# Nanobody variants against the rRNA methyltransferase RlmB

The starting nanobody covered a patch of strands and loops on the bacterial 23S rRNA (guanosine-2'-O)-methyltransferase RlmB, where a tryptophan and a tyrosine lay among acidic side chains. All structures and binding outcomes reported here were computed, and none came from an assay.

Target sequence: MDVIYGVRPVVEALRGRRKVHEILDATGNREVERLAKERGVALRRVPRSRVARLVGGGAHQGVAARVGPYPYAALEEVLAERDAMVVVLDGVTDPRNLGAILRVADGAGASGVVIPKDRAAGVTPAAVKASAGASEHVPVARVTNLRRAVDRMKEAGLWVYAAEPGGETYAEVDLSGPVAVVLGSEGRGVRRLVREGCDGALSIPMLGAVSSLNVSVAAAVLLYESRRQRGWQTT

Starting binder sequence: QLQLVESGGGLVQAGGSMRLSCAASGTLTIKAFGWHRQAPGKQRELVAKIKSTTTYYDDSVKGRFTISRDNTKNTVYLQMNSLKVEDTAVYYCAADVDGGNDWDYWGQGTQVTVSS

Computed backbone of the complex, before any changes:
């Protein structure tokens, strides 16, 4: 039994696919109460101290929920979407960065996020909070081997680009069709074996004194450029 | 409707060079071109592909082969240098009209034979 916390994470869990067993609410939040009723989820009105004891040190805003395990998607499910937009994370270990990237992916209408099982952040309560609950809507696939996953993406029709210095300027590359963008760790970037599987590389021009962007900011730039090229229509 | 016609194949000595061309006819916009080859008794394999400015090459041909396209003629080229006997195959042009990294249309192929 997992615990998630914060108003937005709980709201989005109620709207999403994850099982919500029980909500603890110290605030009388109308949106949480309405959604709990609509979904038939037990809600307990409790003191803030009761929420704090359940959550510990997290920024819970007086709201927490007991939930089932995070429902990771199959890679094939992520890749099956027509005109897929996928982000692949190679070496992103900070759950706050994962959460921010999930929030970007949700906003840009991405098809999913692919992470490795090892040496990577998983979708923990900290990542859920950092995502403002976007993790409850964006498919996340965990894979054992990123290079093999890249090969599978190419077979499924995606053009795969690594984000790295010296790549083609992102705005000049056609990102309007099925595409995956691989983001690496800030120190090492995309590992050589994974990079060798990519079709090409992208860069974001840096015109100031600082030579790099935070990985979640880079994700926002690249995913929203792909969205701009595709158009803003929703299905 | 799209038709692809390859040309430029033939017999060449090992170490030699050859340039393949593939002309596309029809009204469809082509997002990407690919060159594939099939040696006798083997599976067809991707050799090179090009989308916009992005090029990809199989490891067996990197540094020896160059793919390029001329959008005004709707034509893709494969420049093959330092040819080896192992490059002997039927070479197929392919086109991807929607950018799915998937080949919607194929040419009939052109034979490349590299003699020792």
């Amino acid at each position: 039994m997992d615990v998630i916390y914060g108003v937005r994470p709980v709201v989005e869990a109620l709207r999403g696919r994850r099982k919500v067993h029980e909500i603890l609410d110290a605030t009388g939040n109308r949106e949480v109460e309405r959604l709990a009723k609509e979904r038939g989820v037990a809600l307990r009105r409790v003191p803030r101290s009761r929420v704090a004891r359940l959550v510990g040190g997290g920024a819970h805003q007086g709201v927490a929920a007991r939930v089932g395990p995070y429902p990771y998607a199959a890679l094939e499910e992520v890749l099956a979407e027509r005109d897929a937009m996928v982000v692949v994370l190679d070496g992103v270990t900070d759950p706050r960065n994962l959460g921010a990237i999930l929030r970007v992916a949700d906003g840009a209408g991405a098809s999913g996020v692919v992470i490795p099982k090892d040496r990577a952040a998983g979708v923990t309560p900290a990542a859920v909070k950092a995502s403002a609950g976007a993790s409850e809507h964006v498919p996340v696939a965990r894979v054992t081997n990123l290079r093999r996953a890249v090969d599978r993406m190419k077979e499924a029709g995606l053009w795969v680009y690594a984000a790295e210095p010296g790549g083609e300027t992102y705005a000049e590359v056609d990102l309007s069709g099925p595409v995956a963008v691989v983001l690496g760790s800030e120190g090492r970037g995309v590992r050589r074996l994974v990079r060798e599987g990519c079709d090409g590389a992208l860069s974001i021009p840096m015109l100031g004194a600082v030579s790099s962007l935070n990985v979640s900011v880079a994700a926002a730039v690249l995913l929203y450029e792909s969205r701009r090229q595709r158009g803003w229509q929703t299905t | 409707q799209l038709q692809l016609v390859e040309s430029g194949g033939g017999l060449v000595q090992a170490g030699g060079s050859m340039r393949l061309s593939c002309a596309a006819s029809g009204t469809l916009t082509i997002k990407a071109f690919g060159w594939h080859r099939q040696a006798p008794g083997k599976q067809r394999e991707l050799v090179a592909k090009i989308k916009s400015t992005t090029t990809y090459y199989d490891d067996s041909v990197k540094g020896r082969f160059t793919i390029s396209r001329d959008n005004t003629k709707n034509t893709v080229y494969l420049q093959m240098n330092s040819l080896k006997v192992e490059d002997t195959a039927v070479y197929y042009c392919a086109a991807d009209v929607d950018g799915g990294n998937d080949w919607d249309y194929w040419g009939q192929g052109t034979q490349v034979t590299v003699s020792s």

Residues were numbered sequentially along each chain, without an antibody numbering scheme. Every replacement was made in the binder, on the running best at the time.

## Asparagine 101 to arginine

Asn101 in CDR3 lay against target Gly157, Leu158 and Trp159, hydrogen bonding to the backbone of the first two. Predicted binding after its replacement with arginine was essentially unchanged, so the start remained the running best. Arg101 bonded to the backbone of target Leu79, Glu81, Arg82 and Ala156 and rested on Pro178, apparently an even trade.

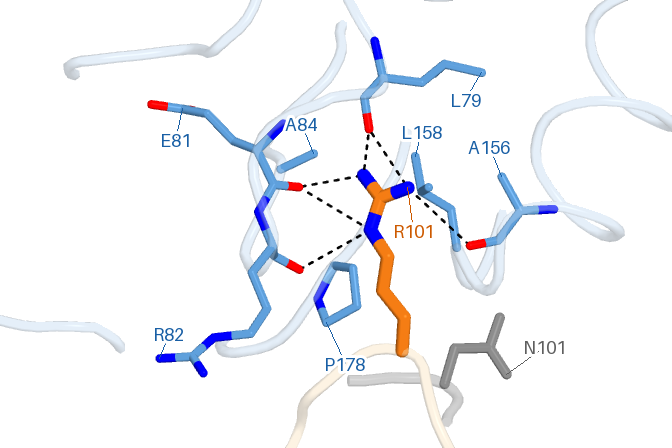
Asparagine 101 to arginine, with the old binder laid onto the new pose, showing the old side chain in gray, the new in orange, and target residues including Leu79, Glu81 and Ala156 in blue. The close-ups each come from a single predicted structure, whose polar contacts are dashed; the description keeps to bonds found in a majority of the models.

## Asparagine 101 to leucine

Leucine replaced the same asparagine, putting a hydrocarbon beside target Gly157 and Leu158. Predicted affinity was compromised, and the mutant was dropped. It could not be placed reliably, but the result may reflect leucine's inability to donate side-chain hydrogen bonds as asparagine and arginine can.

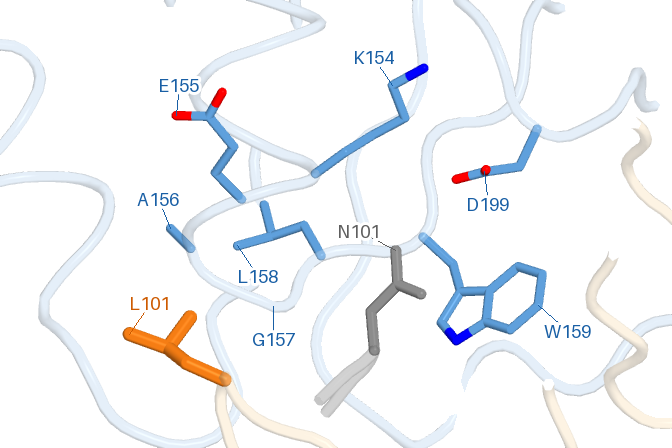
Asparagine 101 to leucine, laid onto the earlier pose beside target Gly157, Leu158 and Trp159.

## Threonine 54 to tryptophan

Thr54 in CDR2 hydrogen bonded to target Tyr161 and Glu168 and leaned on the tyrosine. Judged against the running best, tryptophan conferred greatly diminished predicted binding and was rejected. No dependable pose emerged; the indole was plausibly too large for the space.

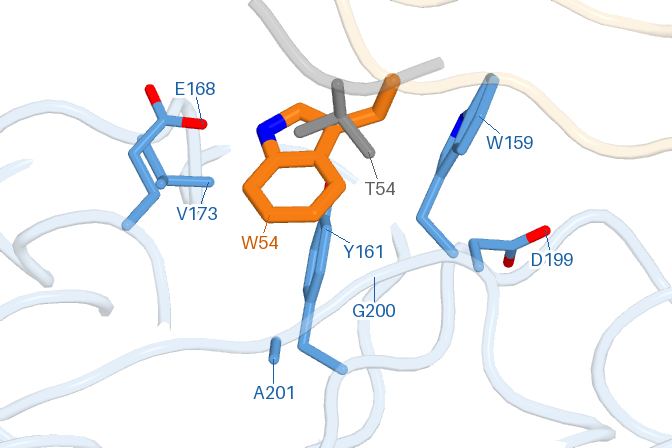
Threonine 54 to tryptophan, with target Trp159, Tyr161 and Glu168.

## Aspartate 98 to serine

Asp98 in CDR3 had no lasting contact with the target. Taken on its own, serine appeared binding-neutral in the prediction and was not kept. Ser98 likewise found no steady partner, although binder Lys51 gained contact with target Asp174.

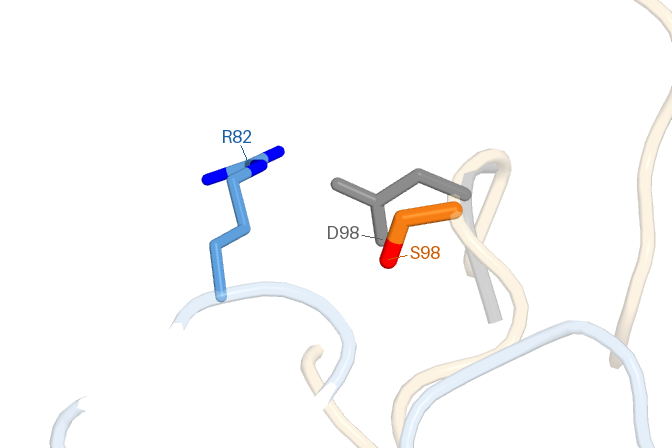
Aspartate 98 to serine, with target Arg82.

## Tyrosine 56 to glycine

Tyr56 in CDR2 only grazed target Lys154, Cys198 and Asp199. Modelled binding after its replacement with glycine improved, and this mutant became the running best.

Gly56 brushed target Asp199, and the binder shifted. In its framework, Asp59 gained a salt bridge to target Arg147, and Lys62 a hydrogen bond to the backbone of target Glu196. Binder Thr54 settled against target Asp199 and released Glu168, while binder Asn101 moved from target Gly157 and Leu158 to Asp83 and Pro178. Removing the ring probably allowed this new seating.

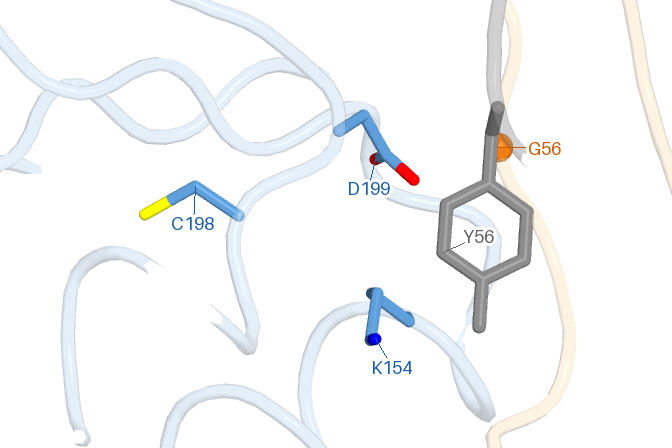
Tyrosine 56 to glycine, with target Lys154, Cys198 and Asp199.

## Glycine 56 to histidine

Histidine put a ring where Gly56 had skimmed target Asp199. Computed affinity fell, so glycine stayed. His56 lay against Asp199 and hydrogen bonded to it, but the framework links to target Arg147 and Glu196 vanished. As with tyrosine, bulk here seemed to obstruct the shifted pose, at a cost that a local bond did not repay.

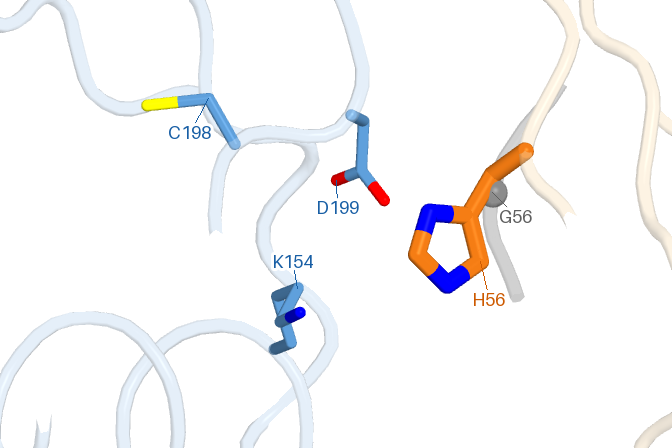
Glycine 56 to histidine, with target Lys154, Cys198 and Asp199.

## Lysine 51 to histidine

Lys51 in CDR2 lay along target Trp159 and hydrogen bonded to the backbone of Asp174. Relative to the running best, histidine was predicted to bind far more weakly and was discarded. Its pose was uncertain, but a short ring probably could not span both target residues.

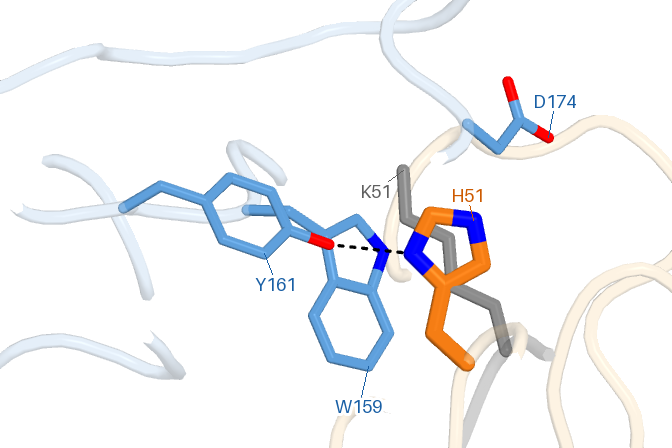
Lysine 51 to histidine, with target Trp159, Tyr161 and Asp174.

## Threonine 54 to glycine

Thr54 now nestled among target Trp159, Tyr161 and Asp199, still hydrogen bonded to the tyrosine. By itself, glycine appeared to strongly disfavor modelled binding, and threonine was retained. The mutant had no trustworthy pose. Losing both the methyl and the hydroxyl presumably left a gap and removed the bond.

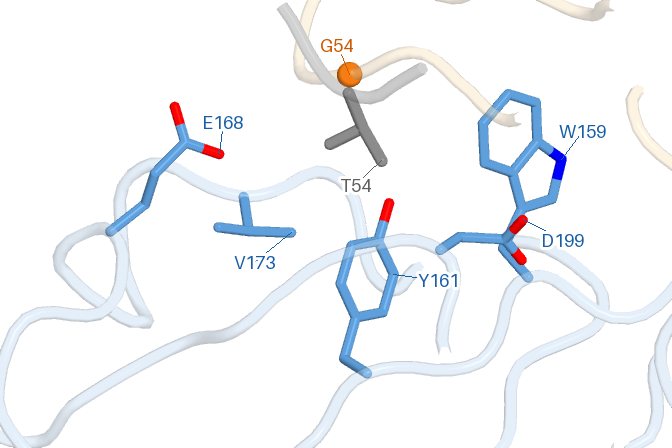
Threonine 54 to glycine, with target Trp159, Tyr161 and Asp199.

## Lysine 51 to threonine

Threonine replaced the lysine that spanned target Trp159 and the Asp174 backbone. Predicted binding was sharply reduced, leaving the running best as it was. No reliable placement was found, though insufficient reach would fit this result as it did histidine's.

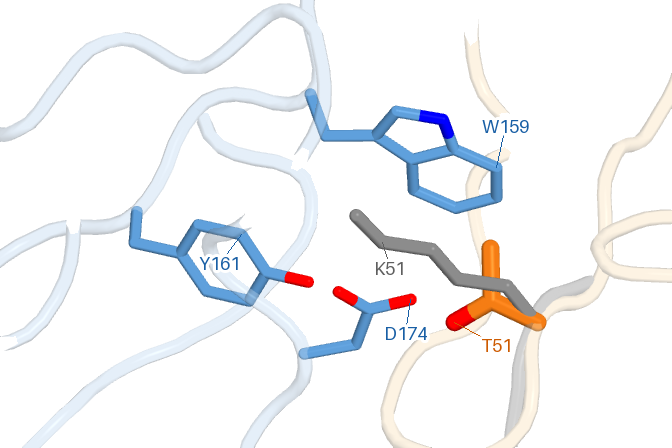
Lysine 51 to threonine, laid onto the earlier pose beside target Trp159, Tyr161 and Asp174.

## Asparagine 101 to arginine, alongside Gly56

In the shifted pose, Asn101 bonded to the backbone of target Asp83 and touched Pro178. Predicted affinity with arginine improved, and the replacement was carried forward.

Arg101 kept the Pro178 contact and bonded to the backbone of target Leu79, Glu81, Arg82 and Ala156, while binder Lys31 lost its bond to target Ser176. A guanidinium group suits such a cluster of carbonyls. The same arginine contacts had brought no predicted gain earlier, perhaps because asparagine then had more to give up.

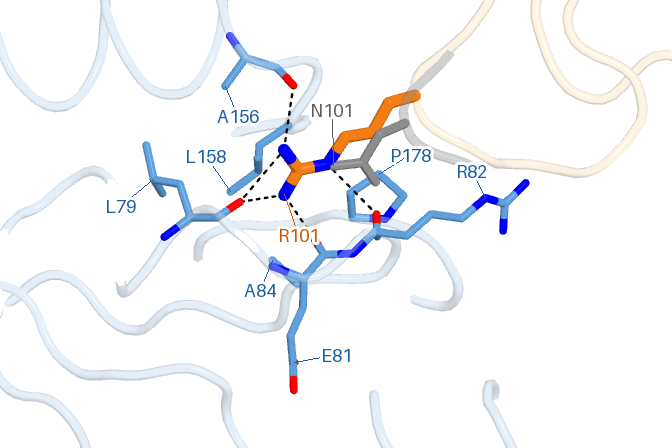
Asparagine 101 to arginine, with target Leu79, Glu81, Arg82, Ala156 and Pro178.

## Lysine 49 to isoleucine

Lys49 in CDR2 formed a salt bridge with target Asp199, bonded to the Leu158 backbone and rested on Trp159. Judged against the running best, isoleucine conferred no appreciable change in predicted binding and was not adopted.

Ile49 kept only the tryptophan contact, and the framework links to target Arg147 and Glu196 were lost. New contacts may have compensated: binder Lys31, Gly99 and Arg101 engaged target Ser176, Trp159 and Gly157, respectively.

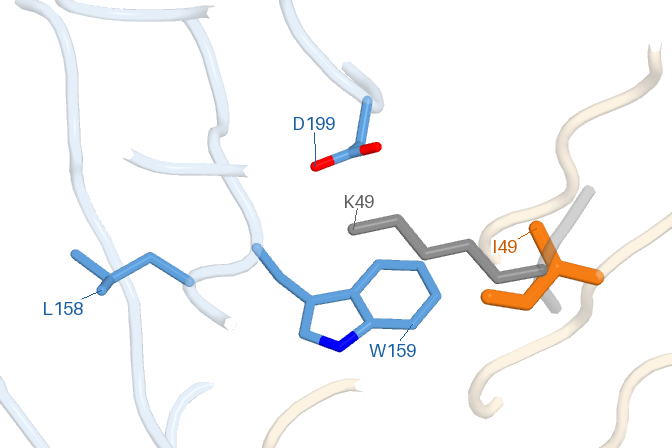
Lysine 49 to isoleucine, with target Leu158, Trp159 and Asp199.

## Threonine 53 to tyrosine

Thr53 in CDR2 hydrogen bonded to target Glu168. Taken alone, tyrosine appeared to heavily disfavor computed binding and was set aside. Tyr53 pressed against the glutamate without bonding, and a salt bridge that binder Asp98 had by then formed with target Arg82 disappeared. The ring probably held its hydroxyl too far out.

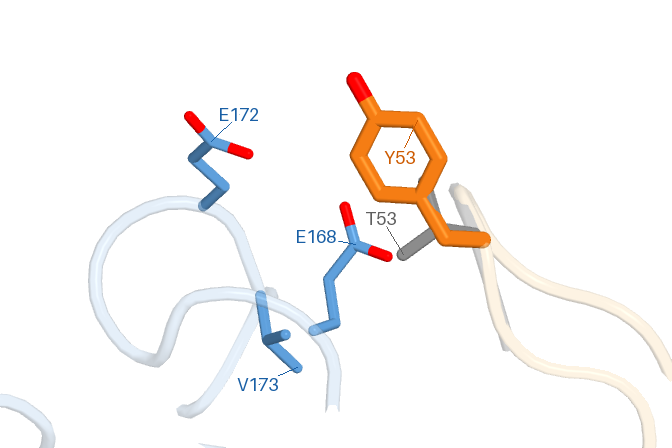
Threonine 53 to tyrosine, with target Glu168, Glu172 and Val173.

## Threonine 54 to lysine

Lysine brought a positive charge to where Thr54 met target Trp159, Tyr161 and Asp199. Expected binding was greatly reduced, and the mutant was dropped. Its pose was unresolved. Together with tryptophan and glycine, it suggested that a close fit mattered more here than matching the nearby acidic charge.

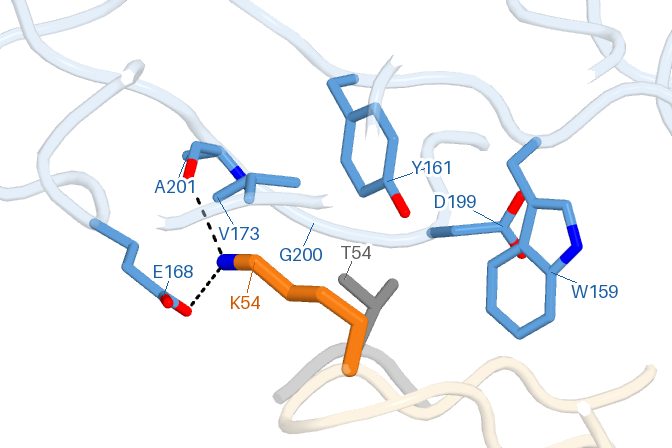
Threonine 54 to lysine, with target Trp159, Tyr161, Glu168 and Asp199.

## Threonine 53 to serine

Serine removed the methyl from Thr53, the partner of target Glu168. Predicted affinity was about the same, so threonine stayed. Ser53 preserved the hydrogen bond, and binder Lys31 regained its bond to target Ser176. A hydroxyl close to the backbone seemed sufficient.

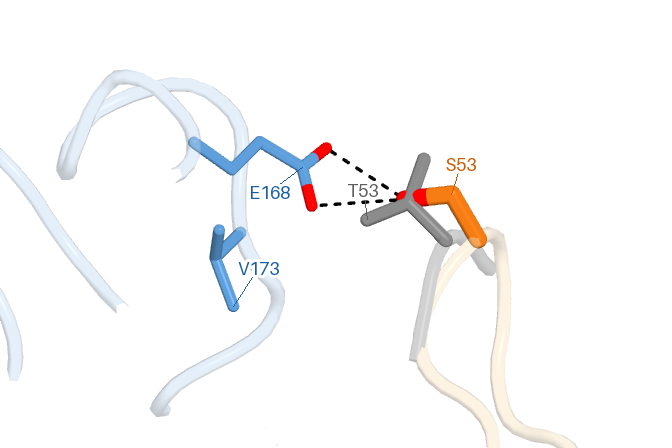
Threonine 53 to serine, with target Glu168 and Val173.

## Threonine 55 to lysine

Thr55 in CDR2 made only glancing contact with target Asp199. Compared with the running best, lysine conferred improved predicted binding and was carried forward.

Lys55 was equally peripheral. Binder Lys49 lost its bond to target Leu158, and binder Lys62 no longer sat near the like charge of target Arg147. The contacts did not clearly explain the gain, though longer-range attraction to the acidic surface was possible.

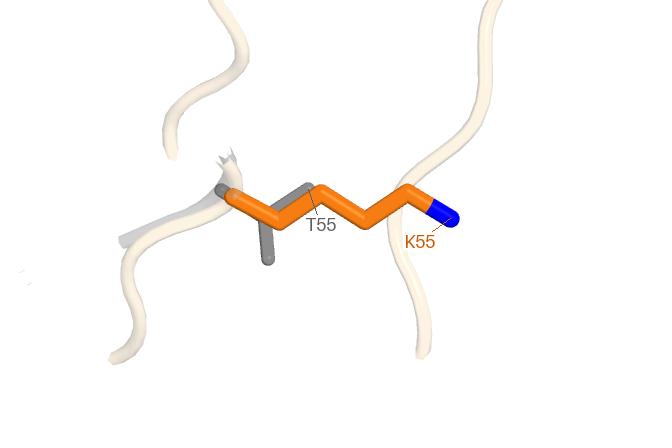
Threonine 55 to lysine, with no target residue near enough to be drawn.

## Lysine 51 to tryptophan

Lys51 now lay against both target Trp159 and Asp174, keeping its backbone hydrogen bond. On its own, tryptophan appeared to strongly disfavor predicted binding and was rejected. No convincing pose was obtained; aromatic bulk was apparently no substitute for a flexible chain tipped with an amine.

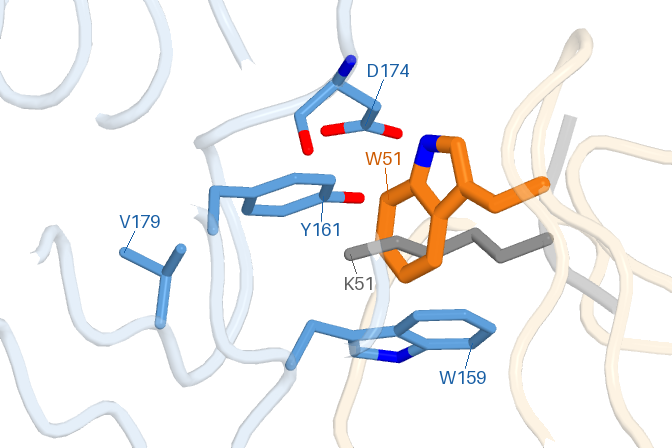
Lysine 51 to tryptophan, with target Trp159, Tyr161, Asp174 and Val179.

## Lysine 51 to threonine, alongside Lys55 and Arg101

Threonine again replaced the lysine contacting target Trp159 and Asp174. Modelled binding was much reduced, and lysine was retained. Thr51 still touched Trp159 but no longer reached Asp174, and binder Thr53 lost its bond to target Glu168. Binder Asp59 also came near the like charge of target Asp151. Touching the tryptophan alone seemed insufficient here.

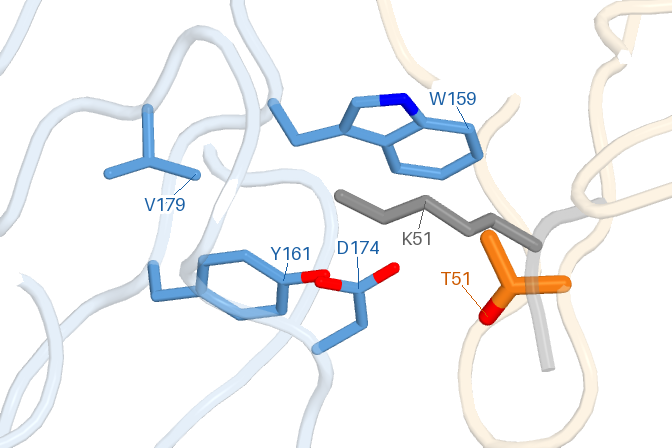
Lysine 51 to threonine, with target Trp159, Tyr161, Asp174 and Val179.

## The resulting design

The overall best combined tyrosine 56 to glycine, asparagine 101 to arginine and threonine 55 to lysine. It was predicted to bind far better than the start, with a confidently modelled interface.

Final binder sequence: QLQLVESGGGLVQAGGSMRLSCAASGTLTIKAFGWHRQAPGKQRELVAKIKSTTKGYDDSVKGRFTISRDNTKNTVYLQMNSLKVEDTAVYYCAADVDGGRDWDYWGQGTQVTVSS

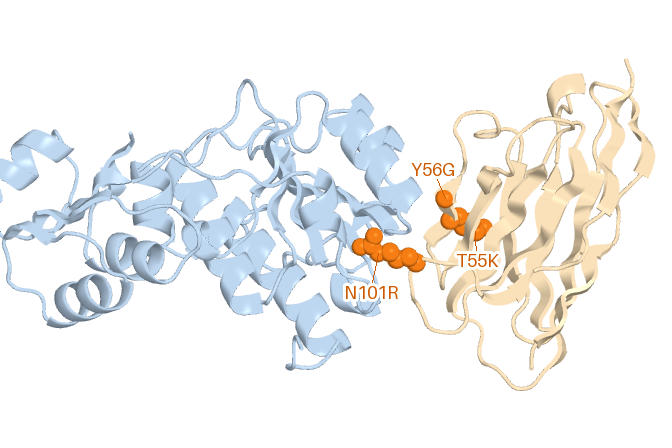
The whole final complex, with the target in pale blue, the binder in pale orange and side chains that differ from the start as orange spheres.

## What this target wanted from a binder

The predictions favored an interface carried by CDR2, gathered around target Trp159. They called for lysine at binder position 51 to reach the target Asp174 backbone, threonine or serine at 53 to bond with target Glu168, and threonine at 54 to fit against target Tyr161. Position 49 accepted lysine or isoleucine, both of which touched the tryptophan.

Around this core, the predictions favored glycine at binder position 56, which brought framework Asp59 and Lys62 to the target. With that glycine present, they preferred arginine at 101 to bond with the target backbone, and lysine at 55 for less certain reasons. They argued against rings at 51, 53, 54 and 56, a short side chain at 51, glycine or lysine at 54, and leucine at 101.